Antibody variants against a FeoA-like domain

The target is the ferrous iron transporter FeoA-like domain-containing protein from Pirellulaceae.

Target sequence: MFPDIPLNMVQPGSVVRISQVVGGQDDVKRMAEMGLQTGTEVEMLQSGSPCIVRVGQSKLCFRQSDVLNILVSTD

Starting Fv, with VH and VL each numbered sequentially: VH: EVTLKESGPALVKPTQTLTLTCTFSGFSLSTATVDVGWIRQPPGKALEWLANINYRDKKYYNPSLKNRLTISKDTSKNQVVLTMTNMDPVDTATYYCARELDFAFDVWGQGTMVTVSS VL: DIQMTQSPSSLSASVGDRVTITCLASEDISFLLAWYQQKPGKAPKLLIYAADTLQSGVPSRFSGSGSGTDYTLTISSLQPEDFATYYCQQSYDYKYTFGGGTKVEIK

This is the structural model for those sequences.
Amino acid sequence: MFPDIPLNMVQPGSVVRISQVVGGQDDVKRMAEMGLQTGTEVEMLQSGSPCIVRVGQSKLCFRQSDVLNILVSTD
Amino acid sequence: EVTLKESGPALVKPTQTLTLTCTFSGFSLSTATVDVGWIRQPPGKALEWLANINYRDKKYYNPSLKNRLTISKDTSKNQVVLTMTNMDPVDTATYYCARELDFAFDVWGQGTMVTVSS
Amino acid sequence: DIQMTQSPSSLSASVGDRVTITCLASEDISFLLAWYQQKPGKAPKLLIYAADTLQSGVPSRFSGSGSGTDYTLTISSLQPEDFATYYCQQSYDYKYTFGGGTKVEIK
Repeated sequence: MFPDIPLNMVQPGSVVRISQVVGGQDDVKRMAEMGLQTGTEVEMLQSGSPCIVRVGQSKLCFRQSDVLNILVSTD
Repeated sequence: EVTLKESGPALVKPTQTLTLTCTFSGFSLSTATVDVGWIRQPPGKALEWLANINYRDKKYYNPSLKNRLTISKDTSKNQVVLTMTNMDPVDTATYYCARELDFAFDVWGQGTMVTVSS
Repeated sequence: DIQMTQSPSSLSASVGDRVTITCLASEDISFLLAWYQQKPGKAPKLLIYAADTLQSGVPSRFSGSGSGTDYTLTISSLQPEDFATYYCQQSYDYKYTFGGGTKVEIK
């Protein structure tokens, strides 16, 4: 089993899977409302601020502070 | 279905303070993570962004107007409020509130026309 | 501050034409660009966000493209209901800046 890493350590172009969203209740709820939850597969398009990822056919954009507590697995 | 509606005075005298209220239906500000912005449009002119308030109460203002603008949430009334001080005839415009998602405004109110004249 | 230059300011086209509208940012905005349609007396309607992602319910004849400073809205086959003013908007710097608008008229 490989250790989870923060989403902000993922290189652009990589595809990873969300293992956990860690943060305040509102932050966790916001991510879930956008479709980002445990098991969701994402492609990193741009790290930093703003952070941009692809989920299925859609791009999702969010502020850097929102991604600091998103953990992913790289299996 | 989420809807937004602007309310406030249709006529304001120069130097007065404008207060506009955006009221949400179809969700609750106390339970939803939502970002809200205000945009205006003078008659026959382009859209101009005024202010945003995000789900964590972080506030962003148009730099050319920031000394005149205040944005806030009143979650008990399900409202976002914008105040703009020292109104001038050039501020005559239709004022919109809109929900912001993914750095874009995906749901807009119908707009409210505000005329500033003596 | 980031300025947005939208061109052309107006155009005329026939039903069925391919229409292209461009938006030029004064600095790299990293795909944080949206396109809106506004008809007279109505609020703007979001068409495209994140440069190329179509908003739900928007016809597939609308598409967005571009990167860096140069962005384009394309209407692949213009319909009578597409006459409107179109606006781009950047949000890269958390200061939402609109372009000057493009009025599309049907010949």

All structures and binding outcomes described here are computational predictions, not measurements.

The first design makes the swap VH Y55V in the starting Fv, our initial reference. This CDR-H2 tyrosine lies against target D26, D27 and R30 and hydrogen-bonds to D27. The swap is predicted to weaken binding, and no reliable complex emerges. Valine probably lacks both the reach and the polar tip that this helical patch favors.

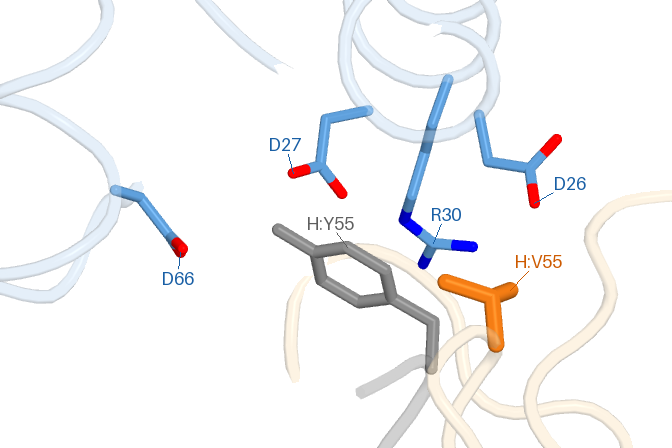
VH Y55V near target D26, D27 and R30, with the old side chain gray, the new one orange and target residues blue. These views use one predicted model apiece and draw its polar contacts as dashes; the text follows the consensus of the predictions, so the two can differ.

VH T33I alters a CDR-H1 threonine that rests on target D26, K29 and R30 and hydrogen-bonds to E33. The design ranks lower than the reference. Its binding geometry is uncertain, but isoleucine adds bulk and removes a hydroxyl, a likely mismatch among so many charged neighbors.

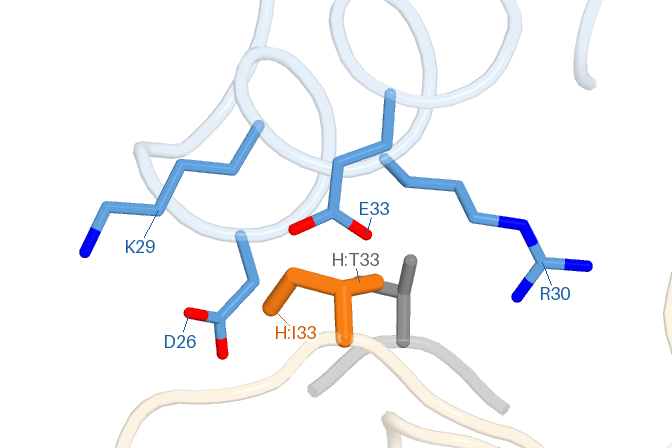
VH T33I beside target D26, K29, R30 and E33.

In CDR-L2, VL A50T replaces an alanine that only grazes target K59 and C61. Predicted affinity decreases, and the Fv cannot be placed with confidence. Such faint contacts explain little, although there may be too little room here for a branched side chain.

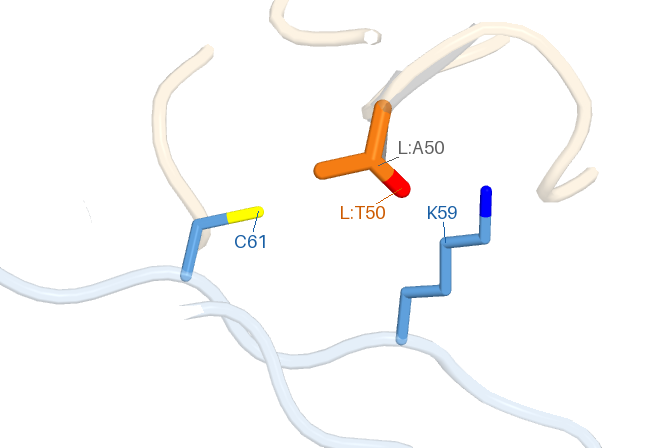
VL A50T overlaid on the reference pose, near target K59 and C61.

VH D102N changes a CDR-H3 aspartate that hydrogen-bonds to the backbone of target C61. This swap is predicted to be advantageous, and the design becomes the reference. Asparagine keeps the bond and settles against target L60 and C61, while VL Y49 gains contact with K59. The contacts of VH T33 with target D26 and VL F31 with target I52 fade. A neutral amide is probably easier to bury than a carboxylate, and it can donate hydrogen bonds to the strand as well as accept them.

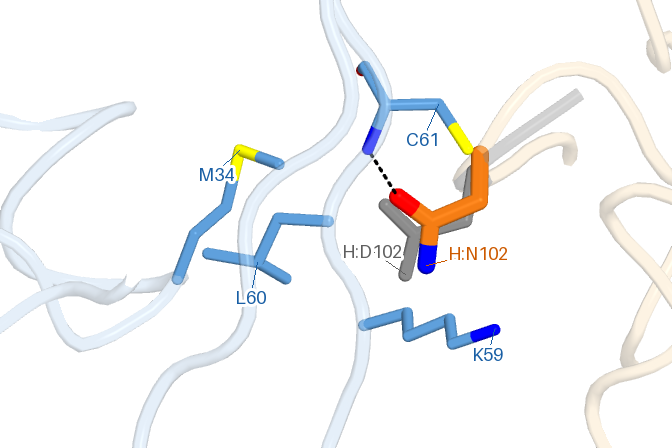
VH D102N with target M34, K59, L60 and C61.

The next design pairs VH D35L with VL A50P. The aspartate forms a salt bridge with target R30, whereas the alanine hardly reaches target C61. The pair is predicted to be severely damaging and yields no dependable pose. Leucine cannot balance the arginine's charge, and proline may distort CDR-L2, so either could be responsible.

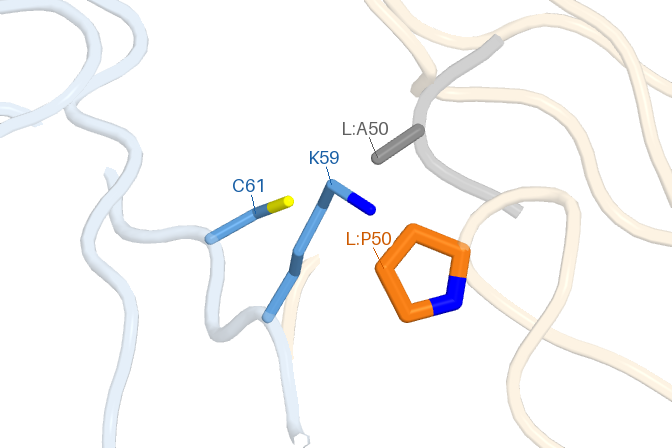
VL A50P near target K59 and C61.

VH N102D/F103I is combined with VL F31N. In the reference, VH N102 contacts target L60 and C61, VH F103 covers target C61, F62 and R63, and VL F31 skims target Q46 and I52. This variant is predicted to bind worse. The aspartate makes only marginal contact and the isoleucine misses target F62, although VL N31 hydrogen-bonds to Q46. A looser CDR-H3 seems likely, consistent with the earlier comparison of aspartate and asparagine.

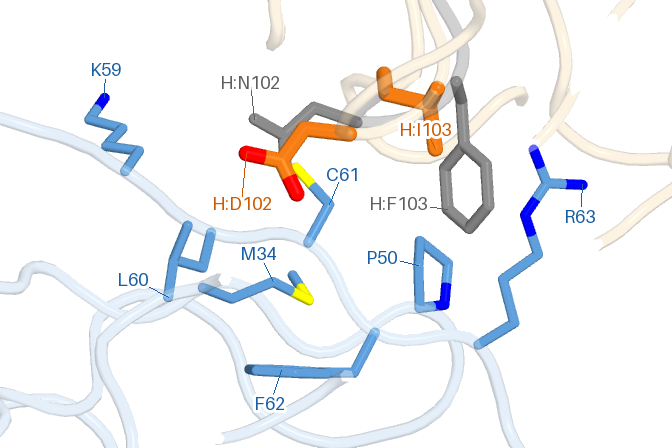
VH N102D/F103I along target K59, L60, C61, F62 and R63.

Another design joins VH T31H to VL Y49R/S91N. VH T31 makes a backbone hydrogen bond with target K29, the framework residue VL Y49 leans on target K59 and bonds to its backbone, and VL S91 brushes target R63. The combination ranks lower. The hydrogen bonds to K29 and K59 survive, but VL R49 lacks the tyrosine's packing, and VH R56 loses its salt bridge to target D66. Placing arginine beside a lysine may be unfavorable, though that swap is not tested alone.

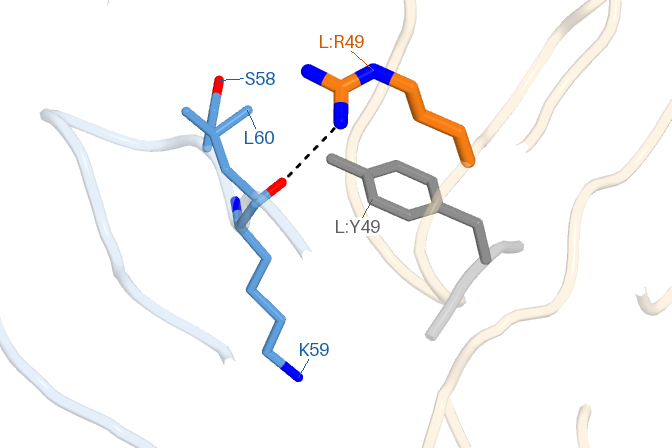
VL Y49R beside target S58, K59 and L60.

VH Y55N/N102M with VL S91D replaces the tyrosine on target D26, D27 and R30, the asparagine bonded to the target C61 backbone, and the serine at the fringe of target R63. Predicted affinity decreases sharply. No trustworthy structure is available to apportion the loss, but removing the ring and the backbone-binding amide together could loosen the hold on both helix and strand.

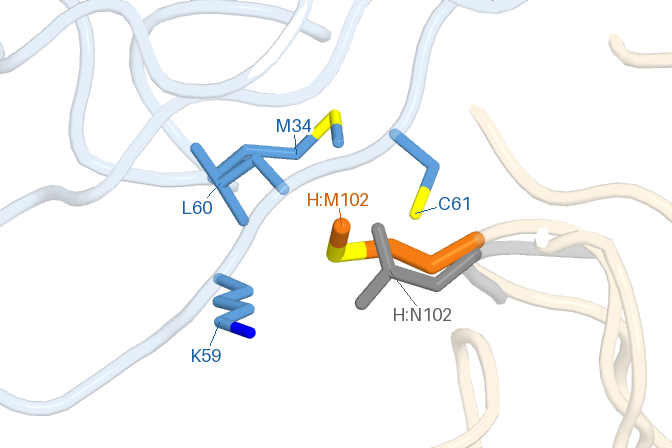
VH N102M overlaid on the reference pose, with target M34, K59, L60 and C61.

VL F31W/Y92F exchanges aromatic residues for other aromatics. VL F31 lightly touches target Q46 and I52, and VL Y92 sits against target P50. These swaps are predicted to weaken binding. The tryptophan now meets P50, the new phenylalanine only grazes target R63, and the salt bridges from VH R56 to target D66 and VL D52 to target K59 disappear. Even conservative swaps may shift how the whole Fv sits.

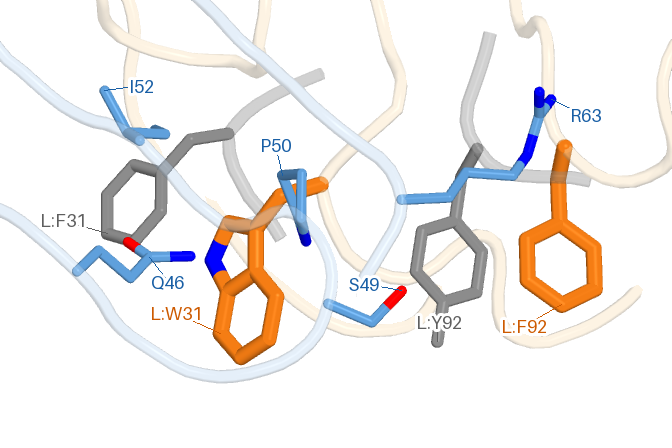
VL F31W/Y92F among target Q46, P50, I52 and R63.

In VH T31S/Y55K, the outgoing threonine has a backbone hydrogen bond with target K29, and the tyrosine spans target D26, D27 and R30. The design ranks far lower, with no convincing bound arrangement. Lysine might seem suited to the aspartates, but it also brings positive charge toward R30 and offers no flat ring. Given the result for VH Y55V, losing tyrosine is the likelier cause.

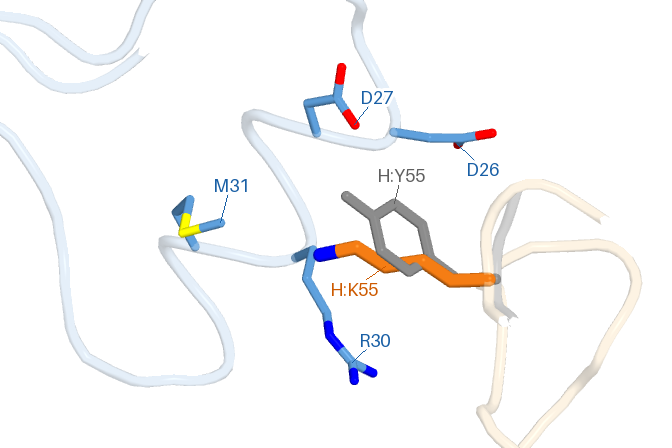
VH Y55K overlaid on the reference pose, near target D26, D27 and R30.

VH A32S/L101Y alters an alanine at the margin of target K29 and E33 and a leucine resting on target M34. Predicted affinity increases, so both swaps pass into the reference. The serine stays peripheral, the tyrosine keeps the M34 contact, and VL Y92 gains a backbone hydrogen bond with target R63. Aromatic rings often pair well with methionine, which may help, but the local contacts change too little to credit either swap.

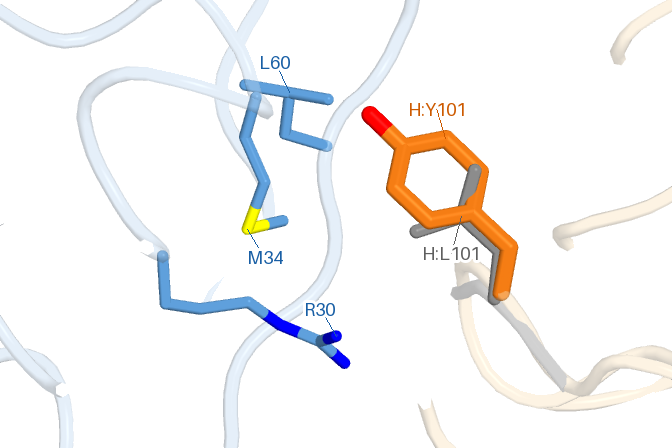
VH L101Y with target R30, M34 and L60.

VH N102D is next tried with VL S30D/L32E. The asparagine now bonds to the backbone of target K59 and C61, VL S30 bonds to target Q46 and touches P50, and VL L32 lies on target P50 and C61. Together the swaps are predicted to be damaging. VL E32 gains a salt bridge to target R63, but VL D30 shifts to target S49, VH D102 lacks the K59 bond, and the salt bridges to target K59 and D66 are lost. The new ion pair probably cannot repay the cost of burying extra acidic groups.

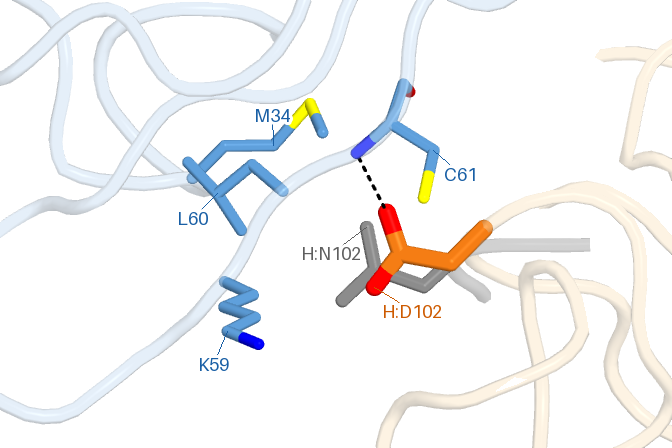
VH N102D beside target M34, K59, L60 and C61.

VH T33H accompanies VL F31Q/T53Q. VH T33 nestles against target K29 and R30 and bonds to E33, while VL F31 touches target Q46 and VL T53 touches target K59. The design is predicted to bind worse. This is despite new hydrogen bonds from the histidine to target D26 and R30 and from VL Q53 to target K59. VL Q31 makes little contact, and the links from VH T31 to target K29 and VH R56 to target D66 vanish. The larger histidine may gain its contacts at its neighbors' expense.

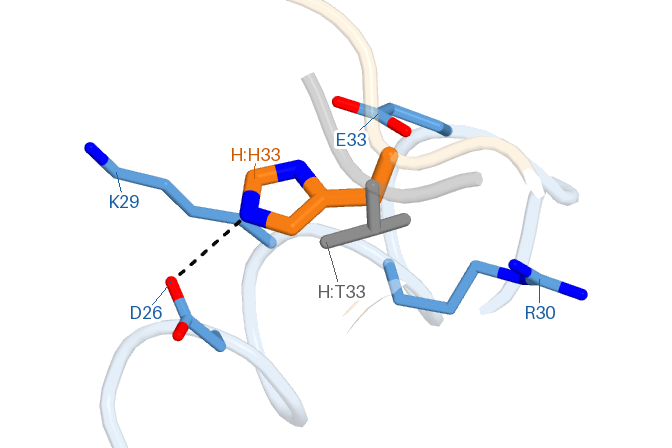
VH T33H among target D26, K29, R30 and E33.

VH T31Y is combined with VL S91L/Y94Q. VH T31 and VL S91 make backbone hydrogen bonds with target K29 and R63, respectively, and VL Y94 lies against R63. The set is predicted to strengthen binding and becomes the reference. VH Y31 retains the K29 bond, VL Q94 still meets R63, and VL L91 only brushes it. Elsewhere, VL F31 gains packing against target I52. These modest changes do not clearly explain the gain.

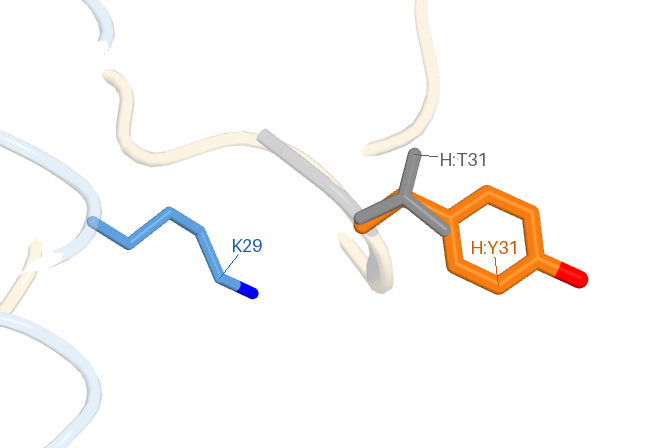
VH T31Y beside target K29.

VH R56Y/Y101V replaces the arginine that forms salt bridges with target D27 and D66 and the tyrosine that covers target M34. The variant is predicted to bind much worse. VH Y56 hydrogen-bonds to D27 and touches target R30, but the valine finds no stable partner, and VH Y55 loses its own D27 bond and R30 packing. Lost charge pairing, a disturbed neighbor and an uncovered methionine may all contribute.

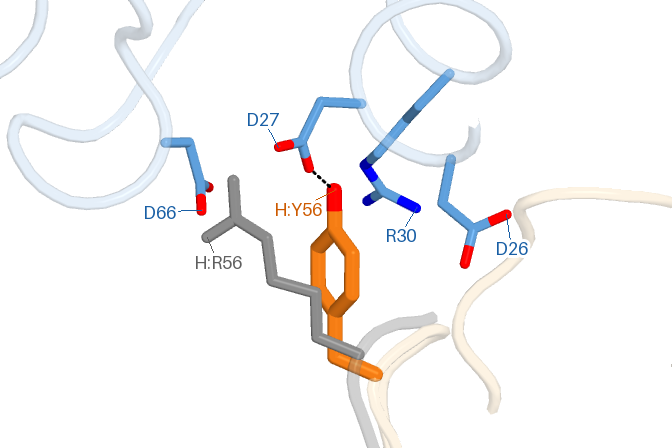
VH R56Y with target D26, D27, R30 and D66.

VH T33S with VL F31N trims the threonine engaged with target K29, R30 and E33 and the phenylalanine lying on target Q46 and I52. Predicted affinity decreases. Serine keeps the bonding to E33 but packs only against R30, while asparagine trades the ring's contacts for a hydrogen bond to Q46. Both swaps remove nonpolar surface, which polar contacts apparently do not replace.

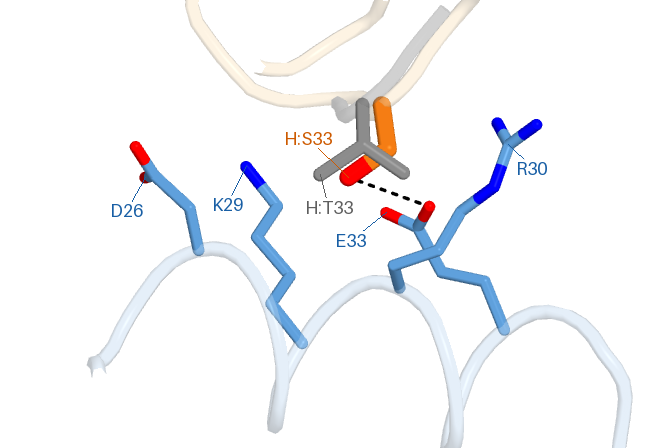
VH T33S near target D26, K29, R30 and E33.

VH T33G/N102G/F103I changes the threonine on target K29, R30 and E33, the asparagine along target K59 to C61, and the phenylalanine over target C61 to R63. It ranks far below the reference, and its placement on the target is unresolved. Glycine removes side-chain interactions and adds flexibility, so CDR-H1 and CDR-H3 probably lose their grip together.

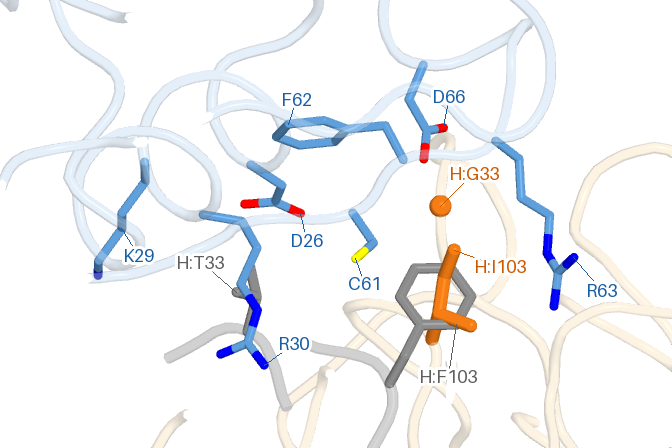
VH T33G/F103I with target K29, R30, C61, F62 and R63.

VH Y55F is paired with VL Y92L. The VH tyrosine contacts target D26, D27 and R30, with a hydrogen bond to D27, and the VL tyrosine rests on target P50 and makes a backbone hydrogen bond with R63. The pair is predicted to weaken binding. Phenylalanine keeps D26 and R30 but releases D27, while leucine keeps the R63 bond but leaves P50. This suggests a role for the VH Y55 hydroxyl, though the lost VL packing could also account for the result.

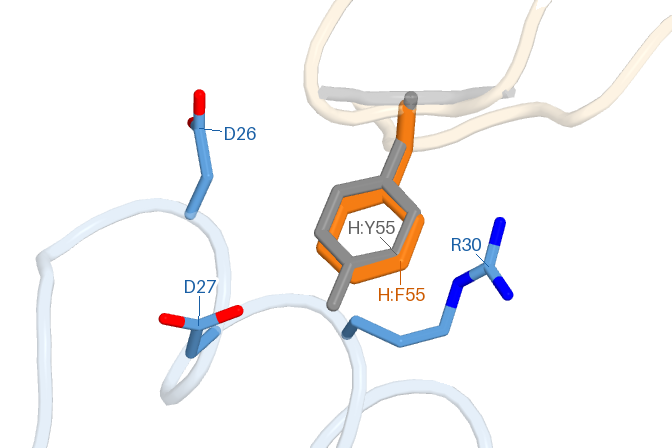
VH Y55F beside target D26, D27 and R30.

The best design overall carries VH T31Y/A32S/L101Y/D102N and VL S91L/Y94Q. It ranks far higher than the starting Fv, and its interface is predicted with confidence.

Its sequence is: VH: EVTLKESGPALVKPTQTLTLTCTFSGFSLSYSTVDVGWIRQPPGKALEWLANINYRDKKYYNPSLKNRLTISKDTSKNQVVLTMTNMDPVDTATYYCAREYNFAFDVWGQGTMVTVSS VL: DIQMTQSPSSLSASVGDRVTITCLASEDISFLLAWYQQKPGKAPKLLIYAADTLQSGVPSRFSGSGSGTDYTLTISSLQPEDFATYYCQQLYDQKYTFGGGTKVEIK

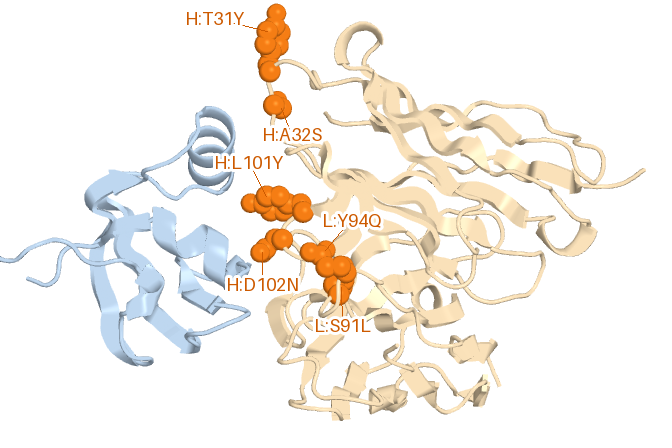
The final complex, with the target pale blue, the binder pale orange and side chains that differ from the start as orange spheres.

On the target's charged helical surface, the predictions favor close packing combined with matching polar groups. Threonine at VH 33 supplies a compact shape and a hydroxyl for target E33, and tyrosine at VH 55 lays a ring on target R30 while bonding to D27. Around them, an acid at VH 35 pairs with target R30, arginine at VH 56 pairs with target D27 and D66, and a large side chain such as tyrosine at VH 101 covers target M34.

Along the strands and adjoining loops, the predictions favor a neutral amide at VH 102 for the target backbone and phenylalanine at VH 103 over target C61 to R63. Aromatic or nonpolar side chains at VL 31, 32 and 92 cover the region around target P50 and I52. Target K59 is met by tyrosine at VL 49, a small alanine at VL 50 and an acid at VL 52.

Single swaps support the preferences at VH 33, 55 and 102 and VL 50, while the rest are inferred from combined swaps and modelled contacts. On that evidence, the predictions favor designs that avoid resizing VH T33, replacing VH Y55, enlarging VL A50, placing an acid at VH 102, or gaining a local polar contact at the cost of existing packing and salt bridges.